Student: The target is GcvA, the glycine cleavage system transcriptional activator of Klebsiella pneumoniae, with this sequence: MFAGKKSAQIREILISESAWEEMTCLFAPSLIQRHLFNDVIYPVISPDLLKTRHLRSYSELCGLRLLHDSMPQNAYSTHWRSYFARLGLYDLNVEAGTGFSRADLVLQAACAGQGIALSRHSLCAMEVSNGALIRPFTDIVEDGQVWLTCPRNNEKRPRVQALINWLTQETARHIAERTQILGEYTLHKAG

The starting design is a 63-residue minibinder: MLRMSPKPKSFQEFMLELANAAREKRARGEDPDQVPVDLDGVPFVISRLTEEERRRRERRRRR

Predicted complex (target, then binder):
Amino acid sequence: MFAGKKSAQIREILISESAWEEMTCLFAPSLIQRHLFNDVIYPVISPDLLKTRHLRSYSELCGLRLLHDSMPQNAYSTHWRSYFARLGLYDLNVEAGTGFSRADLVLQAACAGQGIALSRHSLCAMEVSNGALIRPFTDIVEDGQVWLTCPRNNEKRPRVQALINWLTQETARHIAERTQILGEYTLHKAG
Amino acid sequence: MLRMSPKPKSFQEFMLELANAAREKRARGEDPDQVPVDLDGVPFVISRLTEEERRRRERRRRR
Repeated sequence: MFAGKKSAQIREILISESAWEEMTCLFAPSLIQRHLFNDVIYPVISPDLLKTRHLRSYSELCGLRLLHDSMPQNAYSTHWRSYFARLGLYDLNVEAGTGFSRADLVLQAACAGQGIALSRHSLCAMEVSNGALIRPFTDIVEDGQVWLTCPRNNEKRPRVQALINWLTQETARHIAERTQILGEYTLHKAG
Repeated sequence: MLRMSPKPKSFQEFMLELANAAREKRARGEDPDQVPVDLDGVPFVISRLTEEERRRRERRRRR
């Protein structure tokens, strides 16, 4: 128990590495986990770059620069080979193009017309909604589940409840708005 | 630790902050898929899992 407000808060935040490791373990019995939403990924391109292209199939991507996320594959990165594998497209050459170390840099490059990017809806919804980026294909691929974990004792605290309520409302709005923002799409669900 | 106000600016901004924090964790050799967050002094974890990782962990958990 911390002795006061700010100084005990610093101590509480800096509790042992093992306590933090327990808190990051999704399946520890002392924790609760709440599913928030499932994300989707899809290609995006600037309208200006697409304007003079004949892009009716994925095989025609050879005429465009692929923009890559250079972070090793994890739930926050996107990778063209993995995306195409989910679509059953194993023979496309995805190695060429330009790599970036951050997701926002990939999106900025796509908005600037430097190529076609693969992005998560949770990270590019605004740019698609306002037309800075458009989707040349109707496929969207479900990838990445977002979860909240907190200590079981903390779940009922008013500030934790306020955060959970905010996240629940925002994820529900995010999902409800997806169809409006994306229009028609073909969802490729995770397994 | 990602520190946030009780009312983050927007959902997309919140998700971008998580993605950036994950990349910083990866650069330190830590698990990028688990992001500790401090919202106004309340610690919790936001996790993002691939479907493969979710199924593997779900099989181990129970039900």

How does it sit?

Tutor: None of these binders has been made or tested, so every structure and binding effect is a prediction. The binder's third strand pairs with the target's strand at Q145, W147 and T149, placing binder F44 against target L148, C150 and L163. The binder's first helix runs from target F37 and H174, past L123, to M71 and R102. Its second helix lies near target L26 and F27.

Student: What does R3Y+F11Y+V42L+S47L do to the binder?

Tutor: It is predicted to bind far more weakly. Originally, F11 lies against target F37, V42 against V160 and S47 against L26, while R3 has no lasting contact. Larger side chains may crowd the interface, but the variant has no reliable pose, so no single mutation can be blamed.

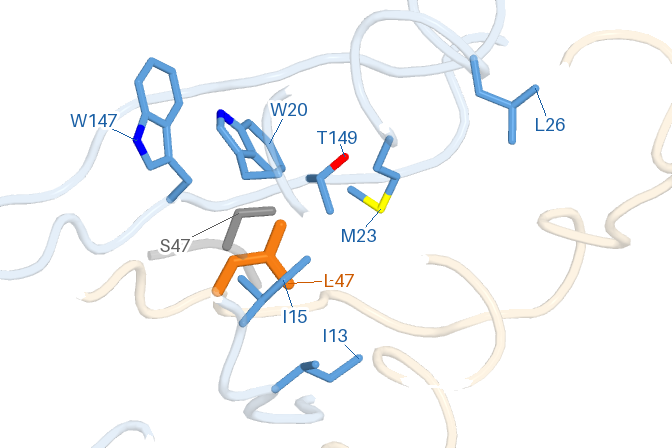
S47L near target L26 and W147, with the old side chain gray, the new one orange and target residues blue. In every panel, a dashed line is a polar contact in that particular model; a bond that most other predictions lack is treated as absent in the text.

Student: And E58S, in the second helix?

Tutor: Computed binding is about the same. The glutamate has no steady partner and serine only grazes target F27, so little seems to depend on this side chain.

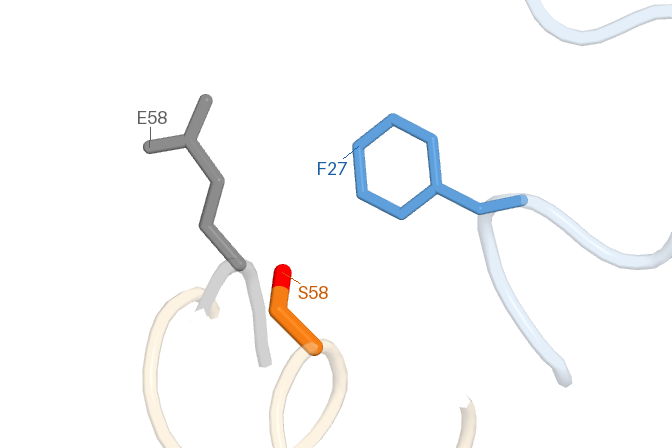
E58S beside target F27.

Student: What about F11V, in the first helix?

Tutor: It is predicted to bind much more tightly and becomes the best design so far. Valine touches the same target residues as phenylalanine: F37, E170, T171 and H174. Binder K7 and L39 now reach target W166, while P8 leaves it and R23 loses its salt bridge to target D69. Plausibly, a compact hydrophobic group lets the helix settle better than a ring does, though the contacts alone don't explain so large a gain.

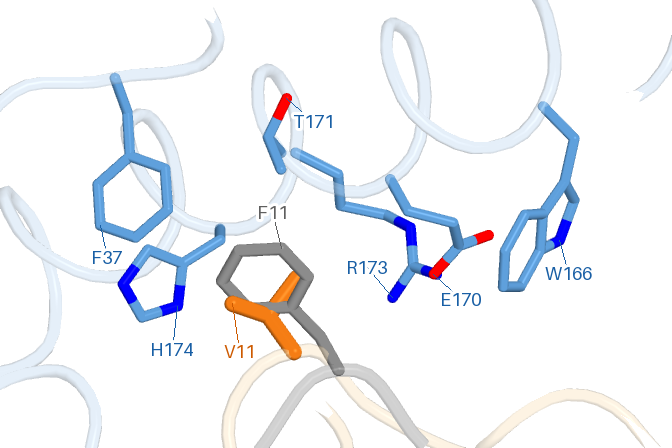
F11V among target F37, E170, T171 and H174.

Student: Keeping V11, what does F14M+L18D+R23W+V42I do?

Tutor: Computed binding goes down sharply. Beforehand, F14 touches target L167, L18 touches Y76, R23 meets M71 and R102, and V42 sits against V160 and L163. Putting a charge where leucine meets an aromatic ring could be costly, but with no dependable pose for the variant, that is a guess.

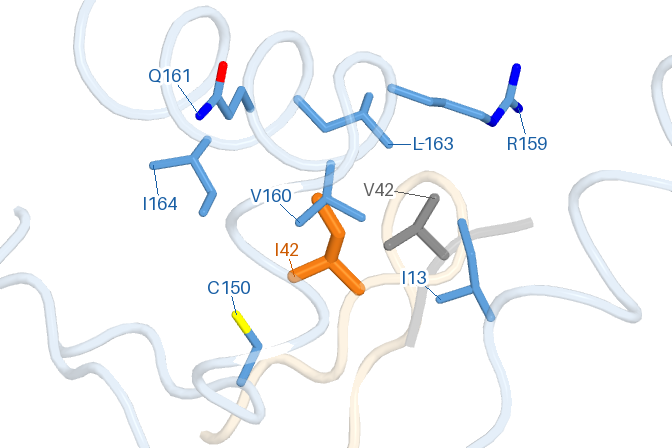
V42I near target V160 and L163, with the variant laid onto the earlier design's pose.

Student: How does L16K+E51Y fare?

Tutor: Predicted binding hardly moves. In the first helix, K16 keeps leucine's contact with target L123 and exchanges D104 for a salt bridge to E127. In the second, Y51 gives up a hydrogen bond to target Q145, touches R86 and A190, and bonds to D143 through its backbone. The gains and losses may cancel.

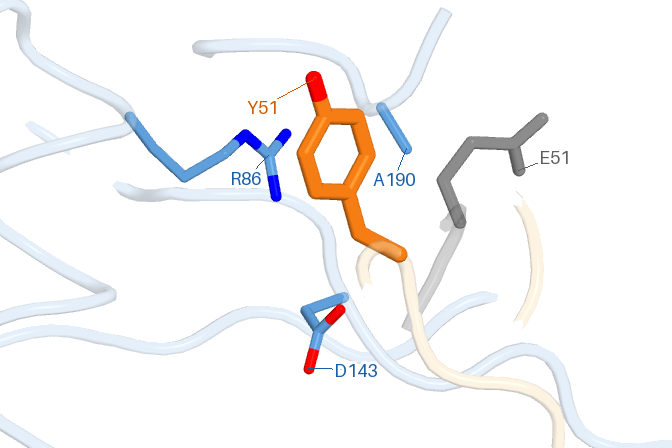
E51Y near target R86, D143 and A190, with the old binder laid onto the new pose.

Student: What about R48Y+L49M, on the third strand?

Tutor: The pair is predicted to bind better, and both mutations carry forward. R48 makes a salt bridge to target D39 but sits close to the likewise positive R120. Tyrosine hydrogen-bonds to both, keeps contact with A75, Y76 and V146, and adds G144 and Q145. Like leucine, M49 touches target L26 and pairs with the Q145 backbone. Relief of charge repulsion is a likely explanation, although the two mutations aren't separated.

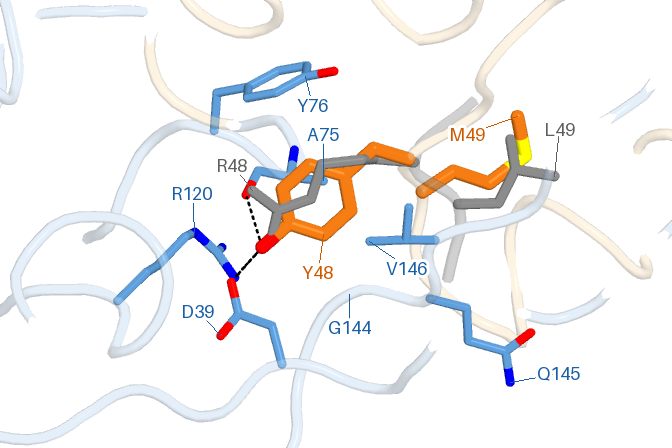
R48Y+L49M, with target D39, Y76, R120 and Q145.

Student: And M1A+K7R, near the N-terminus?

Tutor: The calculation has no real preference. A1 touches target W20 as methionine does, and R7 keeps lysine's contact with W166 while adding L163. Both loop positions appear tolerant.

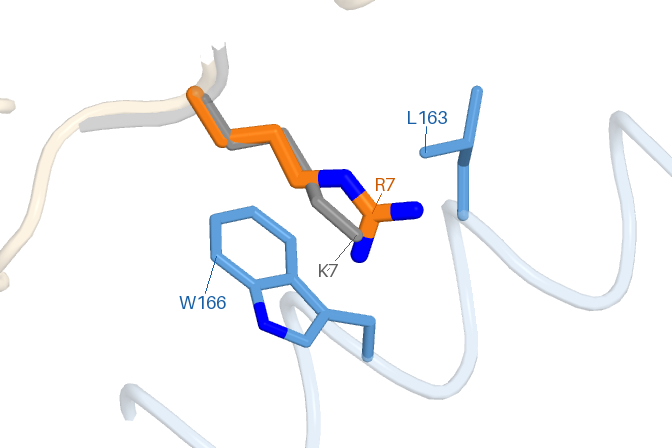
K7R beside target L163 and W166.

Student: What happens with V35Y+D40E?

Tutor: It is strongly disfavored by the calculation. On the second strand, V35 only brushes target Y76, whereas tyrosine rests against it and forms a hydrogen bond. In the nearby loop, E40 keeps aspartate's backbone bond to target R159 and its contact with L163. But the binder shifts, losing the contacts of V11 with target F37, K7 with W166 and M1 with W20. The added bulk may gain a local bond at the expense of the overall fit.

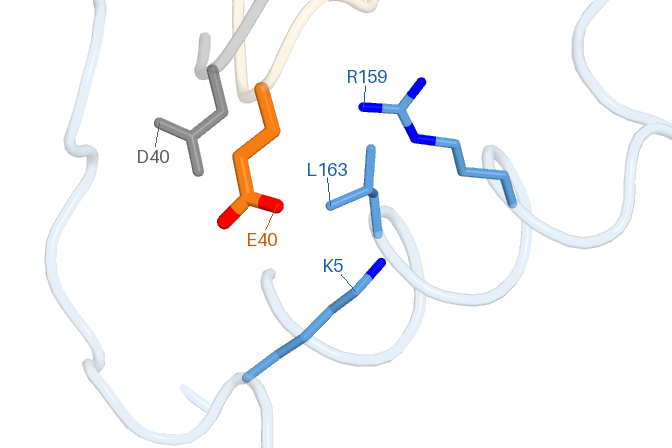
D40E near target R159 and L163.

Student: What does K7R do alone?

Tutor: Computed binding is essentially unchanged. Arginine again adds target L163 to W166, while binder Q34 loses touch with target L26. Either long, positive side chain seems to serve.

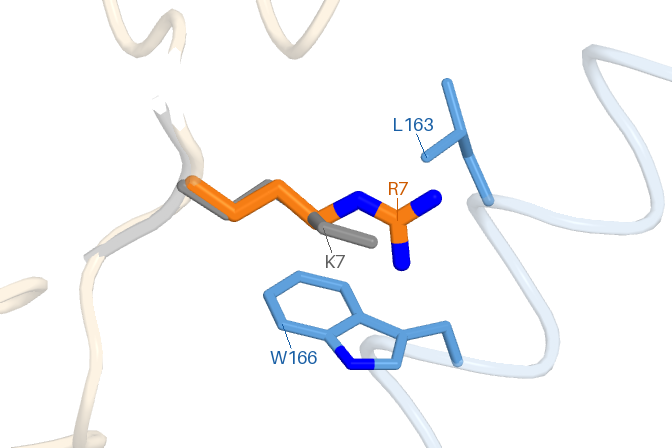
K7R next to target L163 and W166.

Student: And T50Y, in the loop after the third strand?

Tutor: It is predicted to bind about as well as the best design so far. Threonine skims target D143, while tyrosine reaches Q73 and N74 and bonds to the Q73 backbone. Elsewhere, binder D33 gains a hydrogen bond to target A75, but Q34 loses one to T24 and P43 leaves W20, perhaps offsetting the gains.

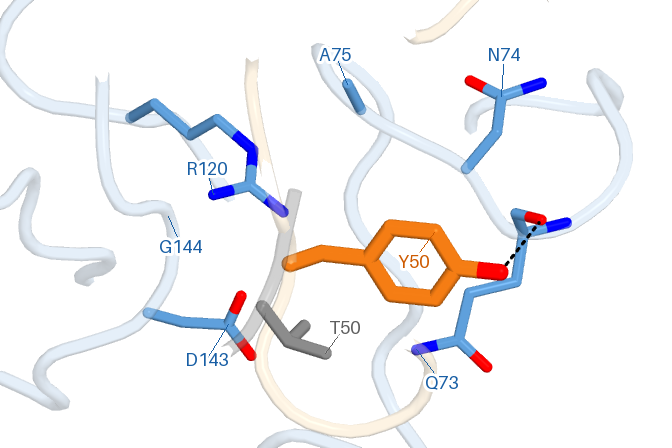
T50Y near target Q73, N74 and D143.

Student: What about V11G+V45P+M49E+E51L?

Tutor: That variant is predicted to bind far worse. The pose moves, and L51 trades target Q145 for M126 and E177. G11 loses valine's side-chain contacts, making only a backbone bond to target E170. P45 and E49 no longer pair with target T149 and Q145. Proline lacks a backbone NH and suits a paired strand poorly, so it is a natural suspect, but the others may contribute.

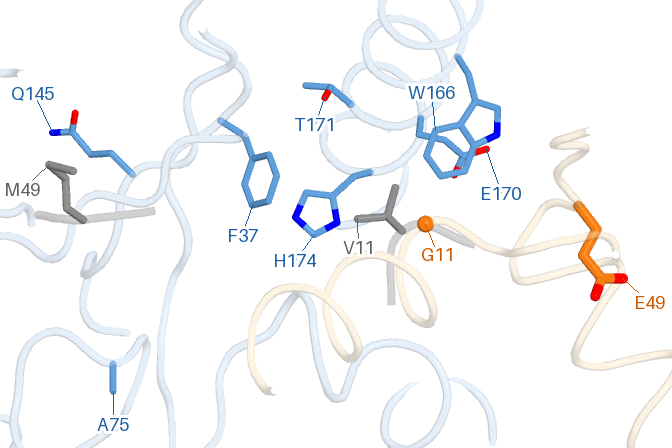
V11G+M49E, with target F37, Q145, E170 and H174.

Student: How about P36V+L39F+Y48R+E51M?

Tutor: Computed binding drops steeply. On the second strand, V36 still touches target W20, and F39 still touches L163 and W166. M51 moves from target Q145 to D143 and A190. R48 regains its salt bridge to target D39, but tyrosine's bond to R120 gives way to a pairing of like charges. That fits a preference for tyrosine without isolating it.

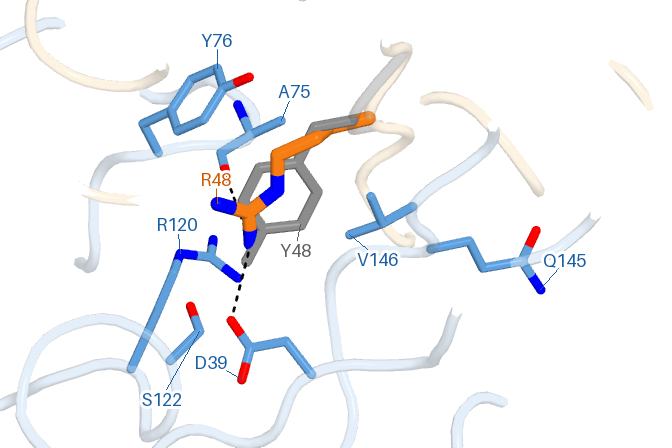
Y48R near target D39, Y76 and R120.

Student: And R3W+D33W?

Tutor: Predicted binding stays roughly level. Position 3 has no lasting target contact either way. In the loop, D33 only grazes target N74, whereas tryptophan spreads over Q73, N74 and A75. Binder Q34 and M49 both lose target L26, which may cancel any benefit.

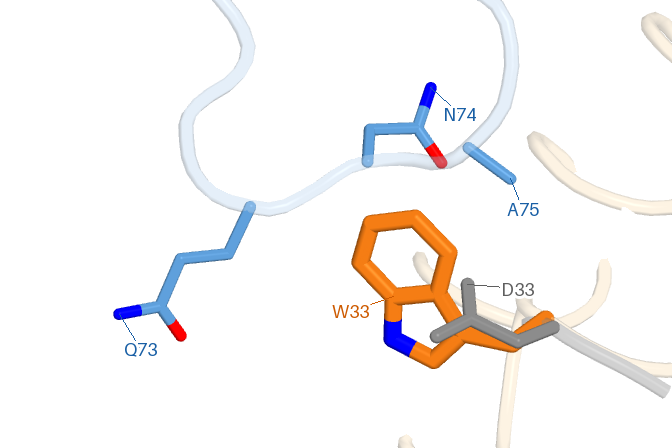
D33W beside target Q73, N74 and A75.

Student: What does F14R+Q34Y+Y48Q+E58R do?

Tutor: The calculation disfavors it heavily. The binder shifts, and R14, Y34 and R58 find no steady partners, whereas their predecessors touch target L167, T24 and F27, respectively. Q48 still bonds to target D39 but loses R120 and Y76. A charge facing hydrophobic L167 and the missing tyrosine ring are both plausible causes.

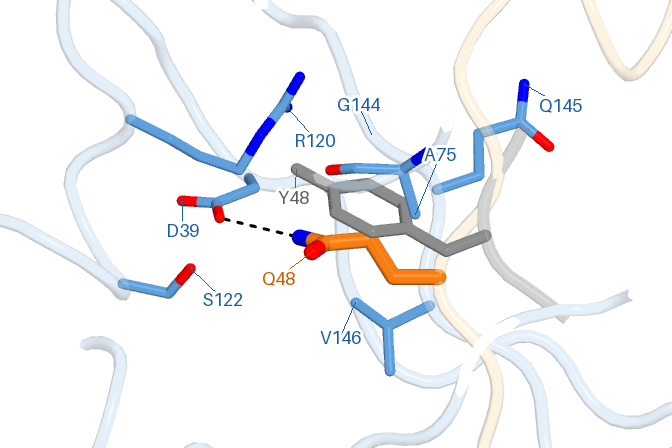
Y48Q near target D39, R120 and V146.

Student: And R23W+D33H+Q34V+E51K?

Tutor: It is predicted to bind more tightly, and all four mutations are kept. W23 gives up arginine's salt bridge to target D69 and its bond to S101, but lies across M71, R102, A103 and D104. A broad, neutral ring may suit the neighborhood of positive R102. H33 makes firmer contact with target N74, and V34 still touches T24, without glutamine's hydrogen bond. K51 keeps target Q145, adds A190 and bonds to the G191 backbone. The credit can't be divided, and R23W also appears in an earlier variant with much weaker predicted binding, so its company matters.

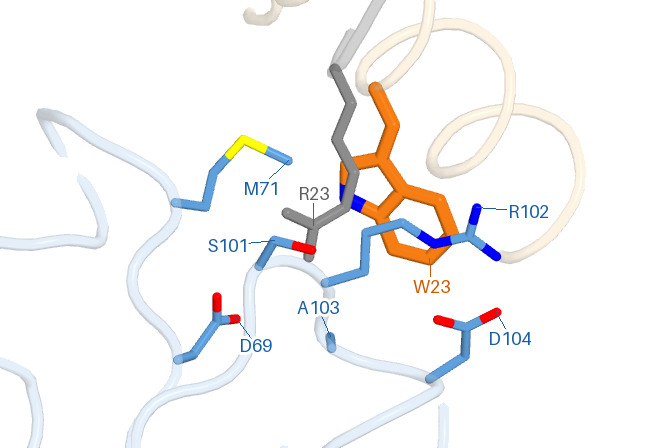
R23W among target M71, R102, A103 and D104.

Student: Which design is best overall?

Tutor: That last variant, which is predicted to bind far better than the start and has a confidently modelled interface. It carries F11V+R23W+D33H+Q34V+R48Y+L49M+E51K: MLRMSPKPKSVQEFMLELANAAWEKRARGEDPHVVPVDLDGVPFVISYMTKEERRRRERRRRR

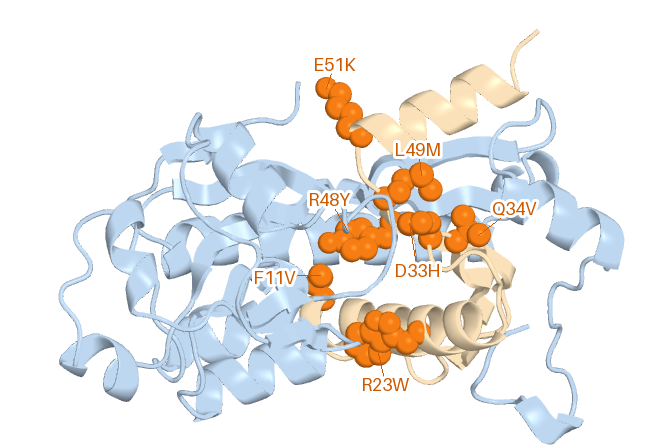
The final complex, with the target pale blue, the binder pale orange and side chains that differ from the start as orange spheres.

Student: So what does this target want from a binder?

Tutor: The predictions favor a strand whose positions 45, 47 and 49 pair with target T149, W147 and Q145, with hydrophobic V42, F44 and I46 against the target's surface at L148, V160 and L163. In the binder's first helix, Q12 supplies hydrogen bonds around target L123, and F14 and M15 add nonpolar contact.

The clearest preference is for compact valine over phenylalanine at position 11, beside target F37. With support only from combined mutations, the predictions also favor tyrosine at 48, bridging target D39 and R120, tryptophan at 23 against M71 and R102, and lysine at 51 near the target's C-terminus.

They argue against proline in the paired strand, glycine at 11, charges at 14 or 18, a positive residue beside target R120, and extra bulk at 35 and 40, though each appears only alongside other changes. Added contacts from large rings at 33 or 50 bring no clear predicted gain.